# Reading a nanobody interface with an ArsR family regulator

A phenylalanine stands at the start of a helix near the amino terminus of the target, a bacterial ArsR family transcriptional regulator. A series of nanobody variants was ranked against this protein, each candidate making a single swap in the incumbent, the best design up to that point. All structures and changes in binding described here were computed, and none was measured at the bench.

Target sequence: MNSFADHMAEHRRLKMLHVLLSSNGYTTNTHALNGMTARLGYPVEMDRTRTDVAWLAEQGLVAVEDVAGLQIVTLTERGQDAANGLAQVPGVARPRAGEV

Starting nanobody: QLQLVESGGGLVQAGGSLRLSCTASGSFLQYGWFRQGPGKEREFVAYINTRTGITYYADSVKGRFTISRDNAKNTLYLQMNSLKSEDTAVYYCAANDSRYSEETDVWGKGTRVTVSS

Folding the sequences together gives this model.
Amino acid sequence: MNSFADHMAEHRRLKMLHVLLSSNGYTTNTHALNGMTARLGYPVEMDRTRTDVAWLAEQGLVAVEDVAGLQIVTLTERGQDAANGLAQVPGVARPRAGEV
Amino acid sequence: QLQLVESGGGLVQAGGSLRLSCTASGSFLQYGWFRQGPGKEREFVAYINTRTGITYYADSVKGRFTISRDNAKNTLYLQMNSLKSEDTAVYYCAANDSRYSEETDVWGKGTRVTVSS
Repeated sequence: MNSFADHMAEHRRLKMLHVLLSSNGYTTNTHALNGMTARLGYPVEMDRTRTDVAWLAEQGLVAVEDVAGLQIVTLTERGQDAANGLAQVPGVARPRAGEV
Repeated sequence: QLQLVESGGGLVQAGGSLRLSCTASGSFLQYGWFRQGPGKEREFVAYINTRTGITYYADSVKGRFTISRDNAKNTLYLQMNSLKSEDTAVYYCAANDSRYSEETDVWGKGTRVTVSS
């Protein structure tokens, strides 16, 4: 929490959950997730996106399937709660009050 | 190689205002202010994304502090209004550019703000 990089990672992860929340079936692939999150102000290289996805999966916020070399990411119920501010997860920023 | 230099700290009465400045020797995508009060860990205050203009504030300063940037002067500002004694801290300017695989935080040396009652 004390580094700027850590703070930015928390907000980037929240934006990733928001992208998934607004996706059909709460699902997209990691490449699309990287691109859409970059447009929201958090561009990173794909390796960082893959690391964030793995971390989110370990927290139970997303589910990841590998389909023919493509990572498909789907928001879990707990991930939906975190995206909407209904659950607090250390390492994910909280949504602003009255938003989402 | 990027350098950040803060200025504008000082002694101010509770309820007063102060504007901090941070001059950068180069450009980064994200800039922020952090602070460290006596005996406390450094905490987030505010940030701005220079591409989108999006800002975020810690709950403790929301509505009282405003972060802004003058791109022409390569200067970041923190306008602090309605100051409270708990705002007493060394304030640090920070920059980060997450577009690269190795992110490196760059920090200024800090400027001291003391809010007296």

Residues are numbered sequentially along each chain, without an antibody numbering scheme.

## 1. G32D

By the model's reckoning, the G32D variant was a weaker binder than the starting design, which remained the incumbent. The swap put a charged side chain where the binder's Gly32 had none. Neither version settled into a reliable pose, so contacts could not explain the difference.

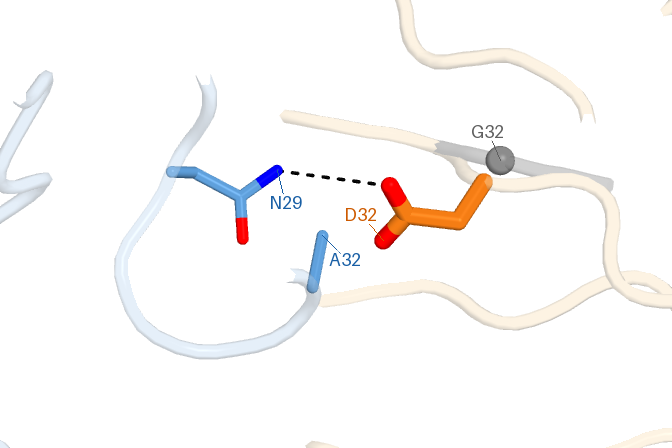
G32D near target Asn29 and Ala32, with the old binder laid onto the new pose, the old side chain in gray, the new one in orange and target residues in blue. Each close-up shows one of several predicted models, with close polar atoms joined by dashes; the text follows the consensus of the predictions, so the two can differ.

## 2. R51L

R51L was a predicted improvement on the incumbent and was carried forward. With Arg51, the binder had no dependable placement; with Leu51, it had one, and the leucine rested against Gly41 in a target loop. Glycine leaves the backbone exposed, and a compact nonpolar group may have suited that surface better than a long, charged one.

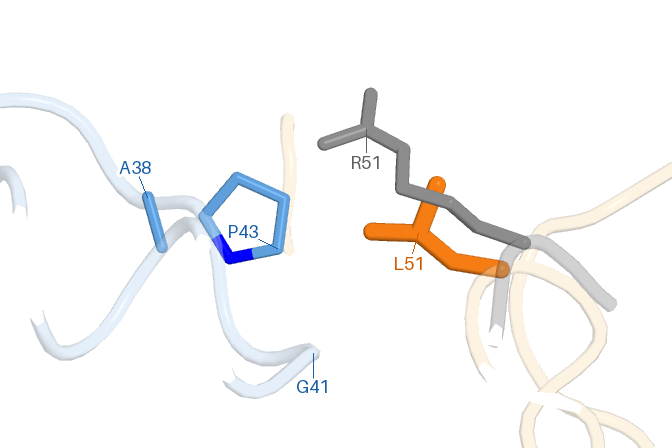
R51L beside target Ala38, Gly41 and Pro43.

## 3. G32L

The binder bearing G32L was modelled to engage the target far less tightly than the incumbent did. Its Gly32 had only grazed the target's Phe4, and leucine left no trustworthy pose. Since both aspartate and leucine fared worse than glycine, this position probably had little room for a side chain.

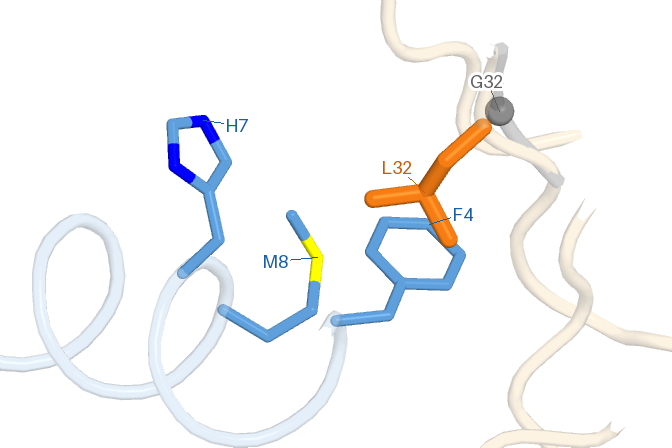
G32L laid onto the earlier design's pose, with target Phe4, His7 and Met8.

## 4. D105K

When D105K was introduced, predicted binding weakened sharply. The binder's Asp105 had lain against target Ser3, Phe4 and Ala5, hydrogen bonding to the backbone of the last two. The first turn of a helix exposes amide groups that welcome a carboxylate. Lysine cannot accept those bonds, a likely reason this candidate had no reliable placement.

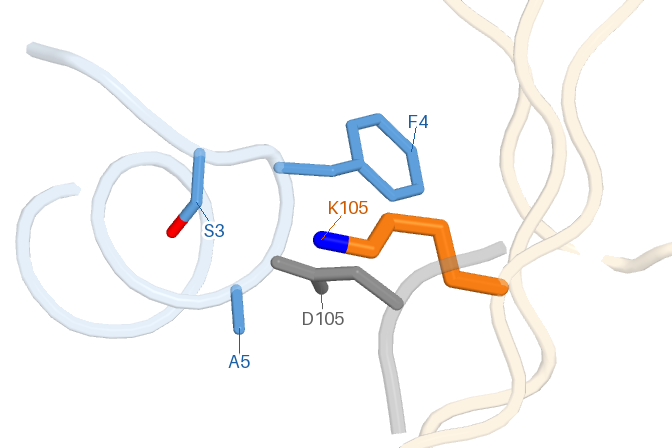
D105K with target Ser3, Phe4 and Ala5.

## 5. A94W

Per the model, A94W probably lowered affinity by a wide margin. The methyl group of the binder's Ala94 had nestled against target Phe4, whereas tryptophan gave no convincing complex. Pairing two aromatic rings can be favorable, but here the indole may have filled the space that Phe4 needed.

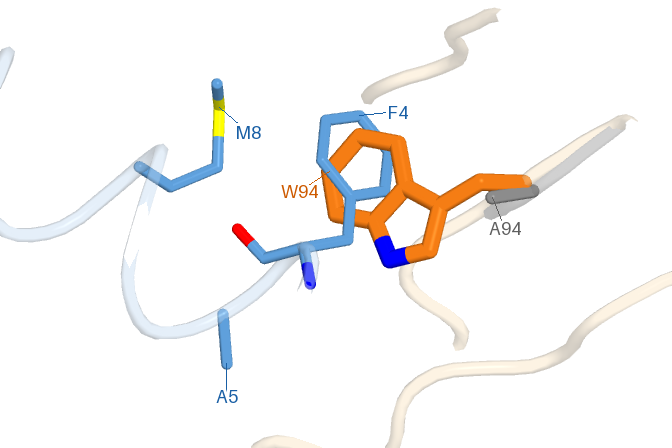
A94W laid onto the earlier design's pose, with target Phe4, Ala5 and Met8.

## 6. N49F

The model judged the N49F variant a much weaker binder than the incumbent. The binder's Asn49 had touched target Gly41 and hydrogen bonded to its backbone. With phenylalanine, the pose became uncertain. The ring both removed a polar group and added bulk, and either could have caused the decline.

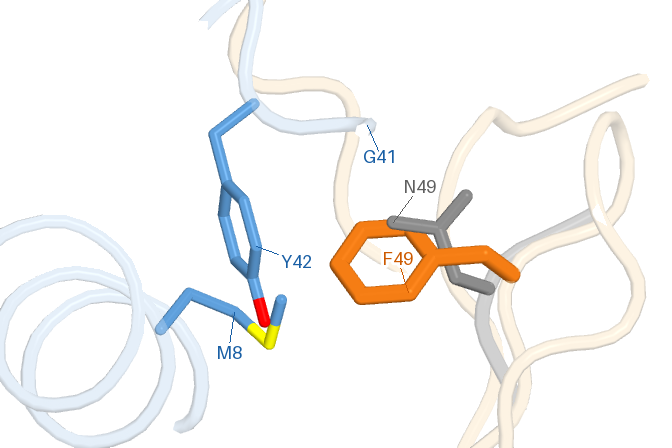
N49F among target Met8, Gly41 and Tyr42.

## 7. I54F

I54F registered as a large predicted improvement, and this candidate became the incumbent. The binder's Ile54 had scarcely reached target Arg96, but Phe54 lay against both Arg96 and Glu99. A broad aromatic face plausibly covered more of these long side chains. Binder Tyr56 also gained packing and a backbone hydrogen bond with target Arg94, while binder Tyr47 lost contact with target His7.

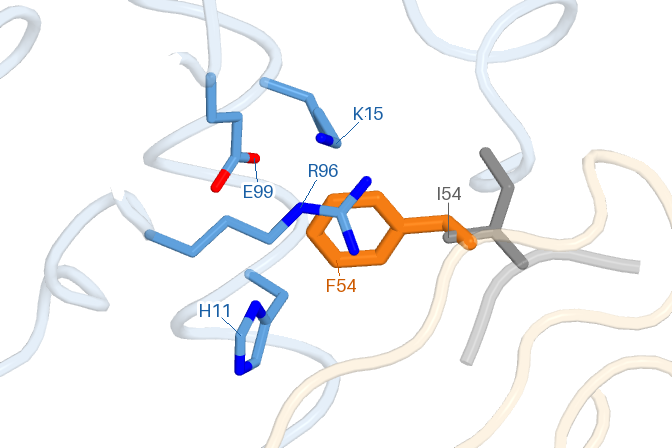
I54F with target His11, Lys15, Arg96 and Glu99.

## 8. F54V

The binder bearing F54V was predicted to hold the target far less tightly than the incumbent did. Valine kept no steady target contact, giving up the ring's packing against Arg96 and Glu99, and binder Tyr56 no longer leaned on target Arg94. Like isoleucine, valine branches close to the backbone, and both apparently lacked the necessary reach.

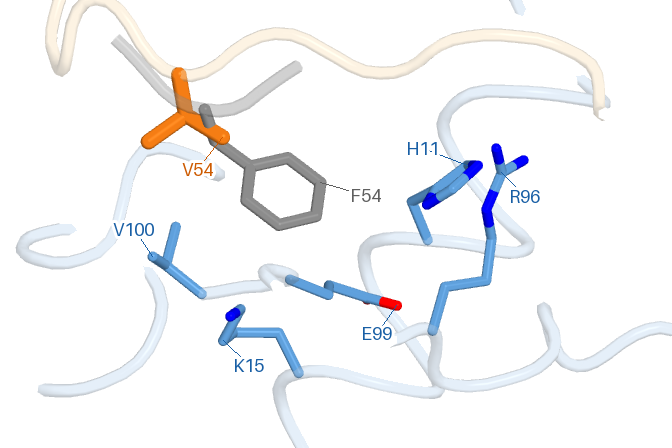
F54V with target His11, Lys15, Arg96, Glu99 and Val100.

## 9. D105V

With D105V in place, computed binding fell steeply. The binder's Asp105 had hydrogen bonded to the backbone of target Phe4 and Ala5, and the valine candidate could not be placed with confidence. A neutral replacement had now fared poorly alongside a positive one, suggesting that losing the carboxylate mattered even without charge reversal.

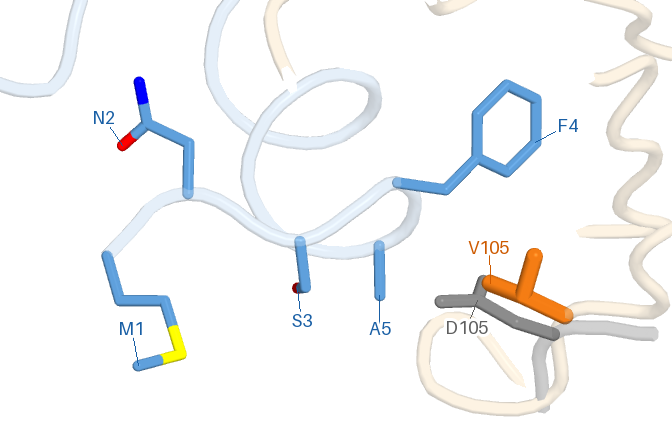
D105V alongside target residues Met1 through Ala5.

## 10. A95M

According to the model, A95M probably left affinity about the same, so the incumbent stayed. Both alanine and methionine at binder position 95 merely brushed target Phe4. Neighboring side chains in a strand point in opposite directions, which may explain why added bulk was tolerated here but not at binder position 94.

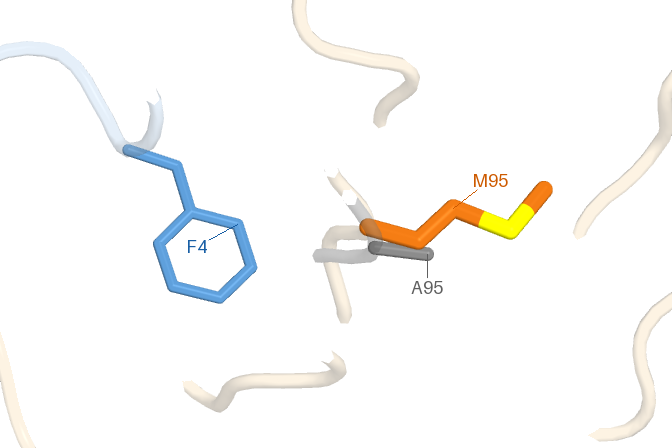
A95M near target Phe4.

## 11. Q30Y

By the model's estimate, the Q30Y variant was about as good a binder as the incumbent, and it was not retained. Like Gln30, the binder's Tyr30 contacted target Phe4 and Met8 and hydrogen bonded to the Gly41 backbone; it also reached target Tyr42.

Elsewhere, binder Leu51 gained contact with target Pro43, and binder Arg99 and Tyr100 with target Glu45. However, binder Thr52 left target Leu40, and target Arg94 lost both its packing with binder Tyr56 and its salt bridge to binder Asp59. The gains and losses may have cancelled.

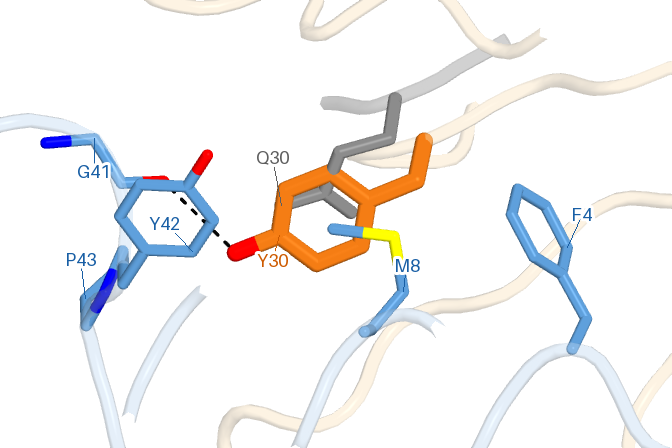
Q30Y with target Phe4, Met8, Gly41, Tyr42 and Pro43.

## 12. N96W

N96W was a large predicted regression from the incumbent. The binder's Asn96 had fitted against target Phe4 and Ala5, and tryptophan left the complex without a credible pose. As at binder position 94, a bulky ring probably crowded the start of the target helix.

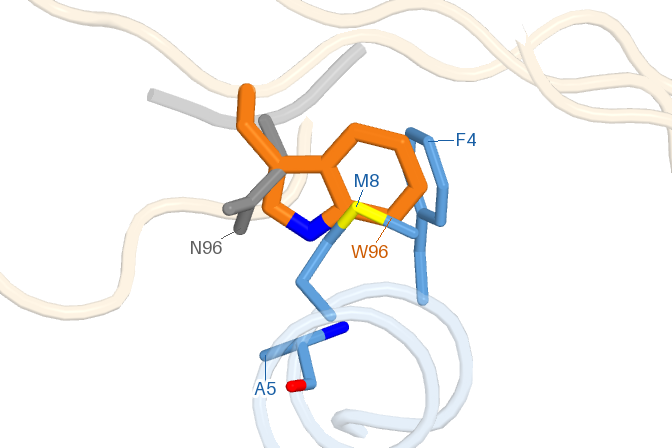
N96W laid onto the earlier design's pose, with target Phe4, Ala5 and Met8.

## 13. E103Y

The binder bearing E103Y was expected to engage the target about as tightly as the incumbent, which kept its place. Its Glu103 had formed a salt bridge with target Arg48, while tyrosine only skimmed Arg48 and Ala5. That bridge seemingly contributed little, as often happens when water competes for the charges.

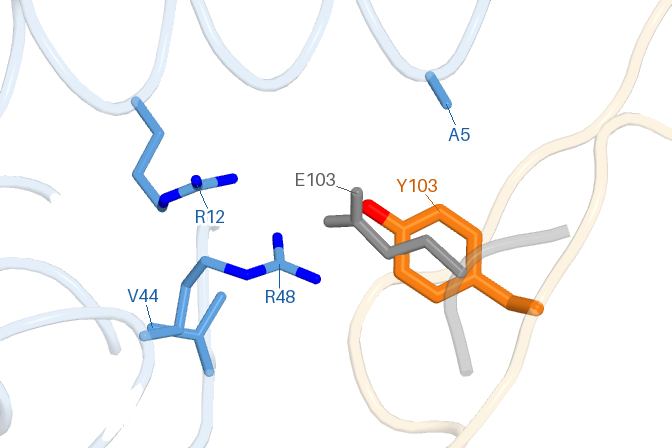
E103Y with target Ala5, Arg12, Val44 and Arg48.

## 14. L29H

Once L29H was introduced, modelled binding weakened greatly. The binder's Leu29 had sat against target Pro43, and histidine yielded no dependable pose. Proline's ring offers a small nonpolar surface, which leucine probably matched better than a polar imidazole could.

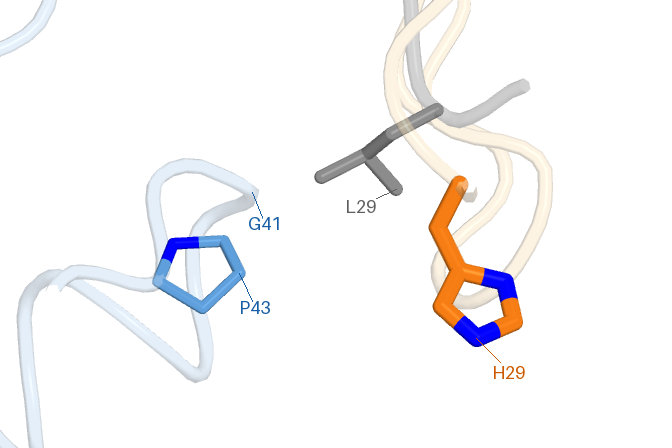
L29H beside target Gly41 and Pro43.

## 15. R99E

Per the model, R99E probably cut affinity severely. The binder's Arg99 had also rested on target Pro43, and glutamate left the placement unresolved. Shorter reach or repulsion from the target's nearby Glu45 might have contributed, but that packing contact alone did not explain so large a loss.

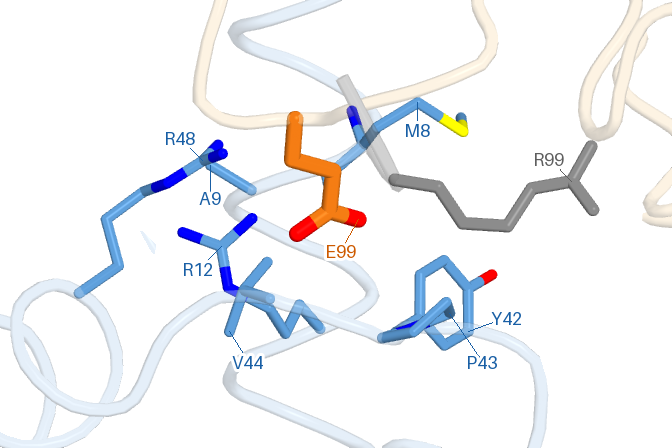
R99E laid onto the earlier design's pose, with target residues including Arg12, Tyr42, Pro43, Val44 and Arg48.

## 16. Y47H

The model rated the Y47H variant a stronger binder than the incumbent, and the swap was kept. The binder's Tyr47 had packed against target Phe4, Met8 and His11, hydrogen bonding to His11 and Tyr42. His47 preserved that packing but exchanged those bonds for contact and a hydrogen bond with target His7. Meanwhile, binder Asn49 shifted its hydrogen bond from the backbone of target Gly41 to that of Leu40. The smaller ring may have fitted the helix face more comfortably.

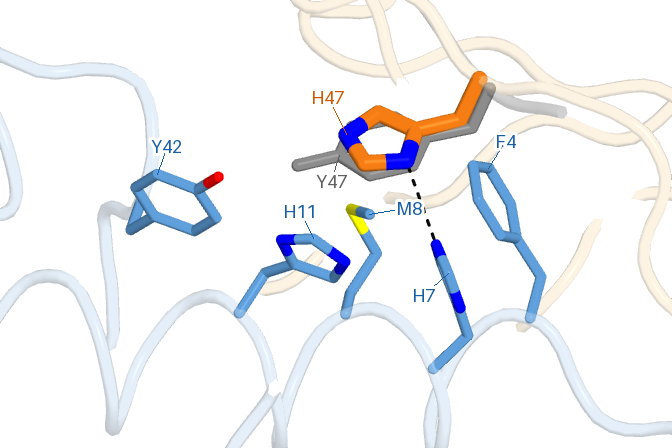
Y47H with target Phe4, His7, Met8, His11 and Tyr42.

## 17. T55A

T55A came out as a predicted step down from the incumbent and was set aside. The binder's Thr55 had hydrogen bonded through its backbone to target Arg96, which alanine hardly touched. Binder Tyr56 traded its bond to the target's Arg94 backbone for one to Glu99, and binder Gln30 gained contact with target Tyr42. Because alanine has the same backbone atoms, threonine probably helped indirectly, by holding this segment in position.

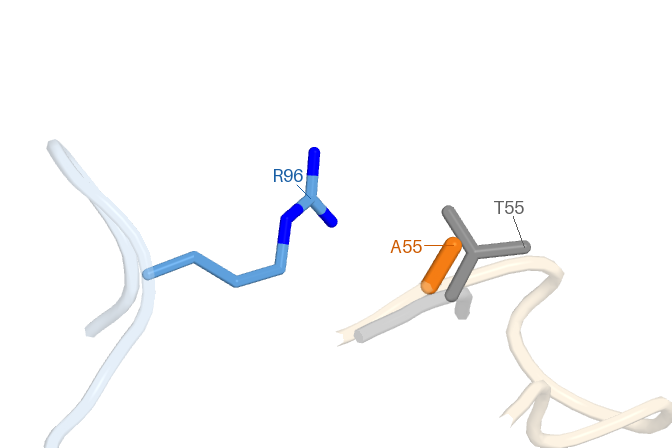
T55A next to target Arg96.

## The overall best design

The candidate from step 16, carrying R51L, I54F and Y47H, ranked highest. It was predicted to bind far better than the starting design, with a confidently modelled interface.

Final nanobody: QLQLVESGGGLVQAGGSLRLSCTASGSFLQYGWFRQGPGKEREFVAHINTLTGFTYYADSVKGRFTISRDNAKNTLYLQMNSLKSEDTAVYYCAANDSRYSEETDVWGKGTRVTVSS

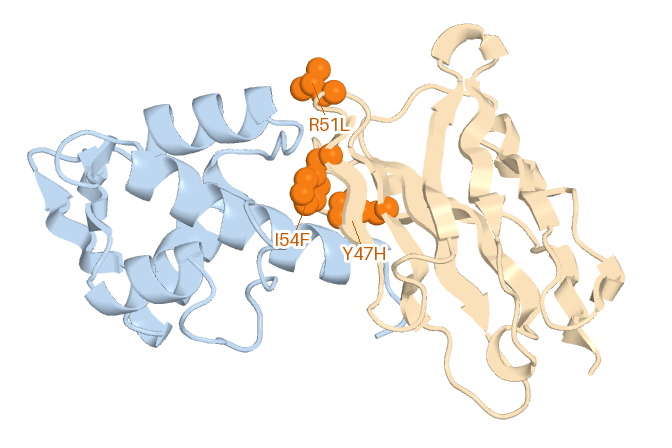
The whole final complex, with the target in pale blue, the binder in pale orange and the side chains that differ from the start as orange spheres.

## What this target wants from a binder

The predictions favored a close fit around the target's Phe4, supplied by binder Gln30, Phe34, His47, Ala94, Asn96 and Trp107. They also favored aspartate at binder position 105 to accept hydrogen bonds from the start of that helix, and histidine over tyrosine at 47, facing target His7.

Along the target's Leu40 to Pro43 stretch, the preferred binder residues were nonpolar leucines at 29 and 51, a small hydrogen-bonding asparagine at 49, and arginine over glutamate at 99. Against target Arg94, Arg96 and Glu99, the model preferred an aromatic ring at binder position 54 and threonine at 55, with binder Tyr56 and Asp59 adding contacts.

The swaps tried at binder positions 30, 95 and 103 made little predicted difference. The changes to avoid, as far as the predictions went, were extra bulk at binder positions 32, 49, 94 and 96, a polar ring at 29, a short branched side chain at 54, and loss of the carboxylate at 105.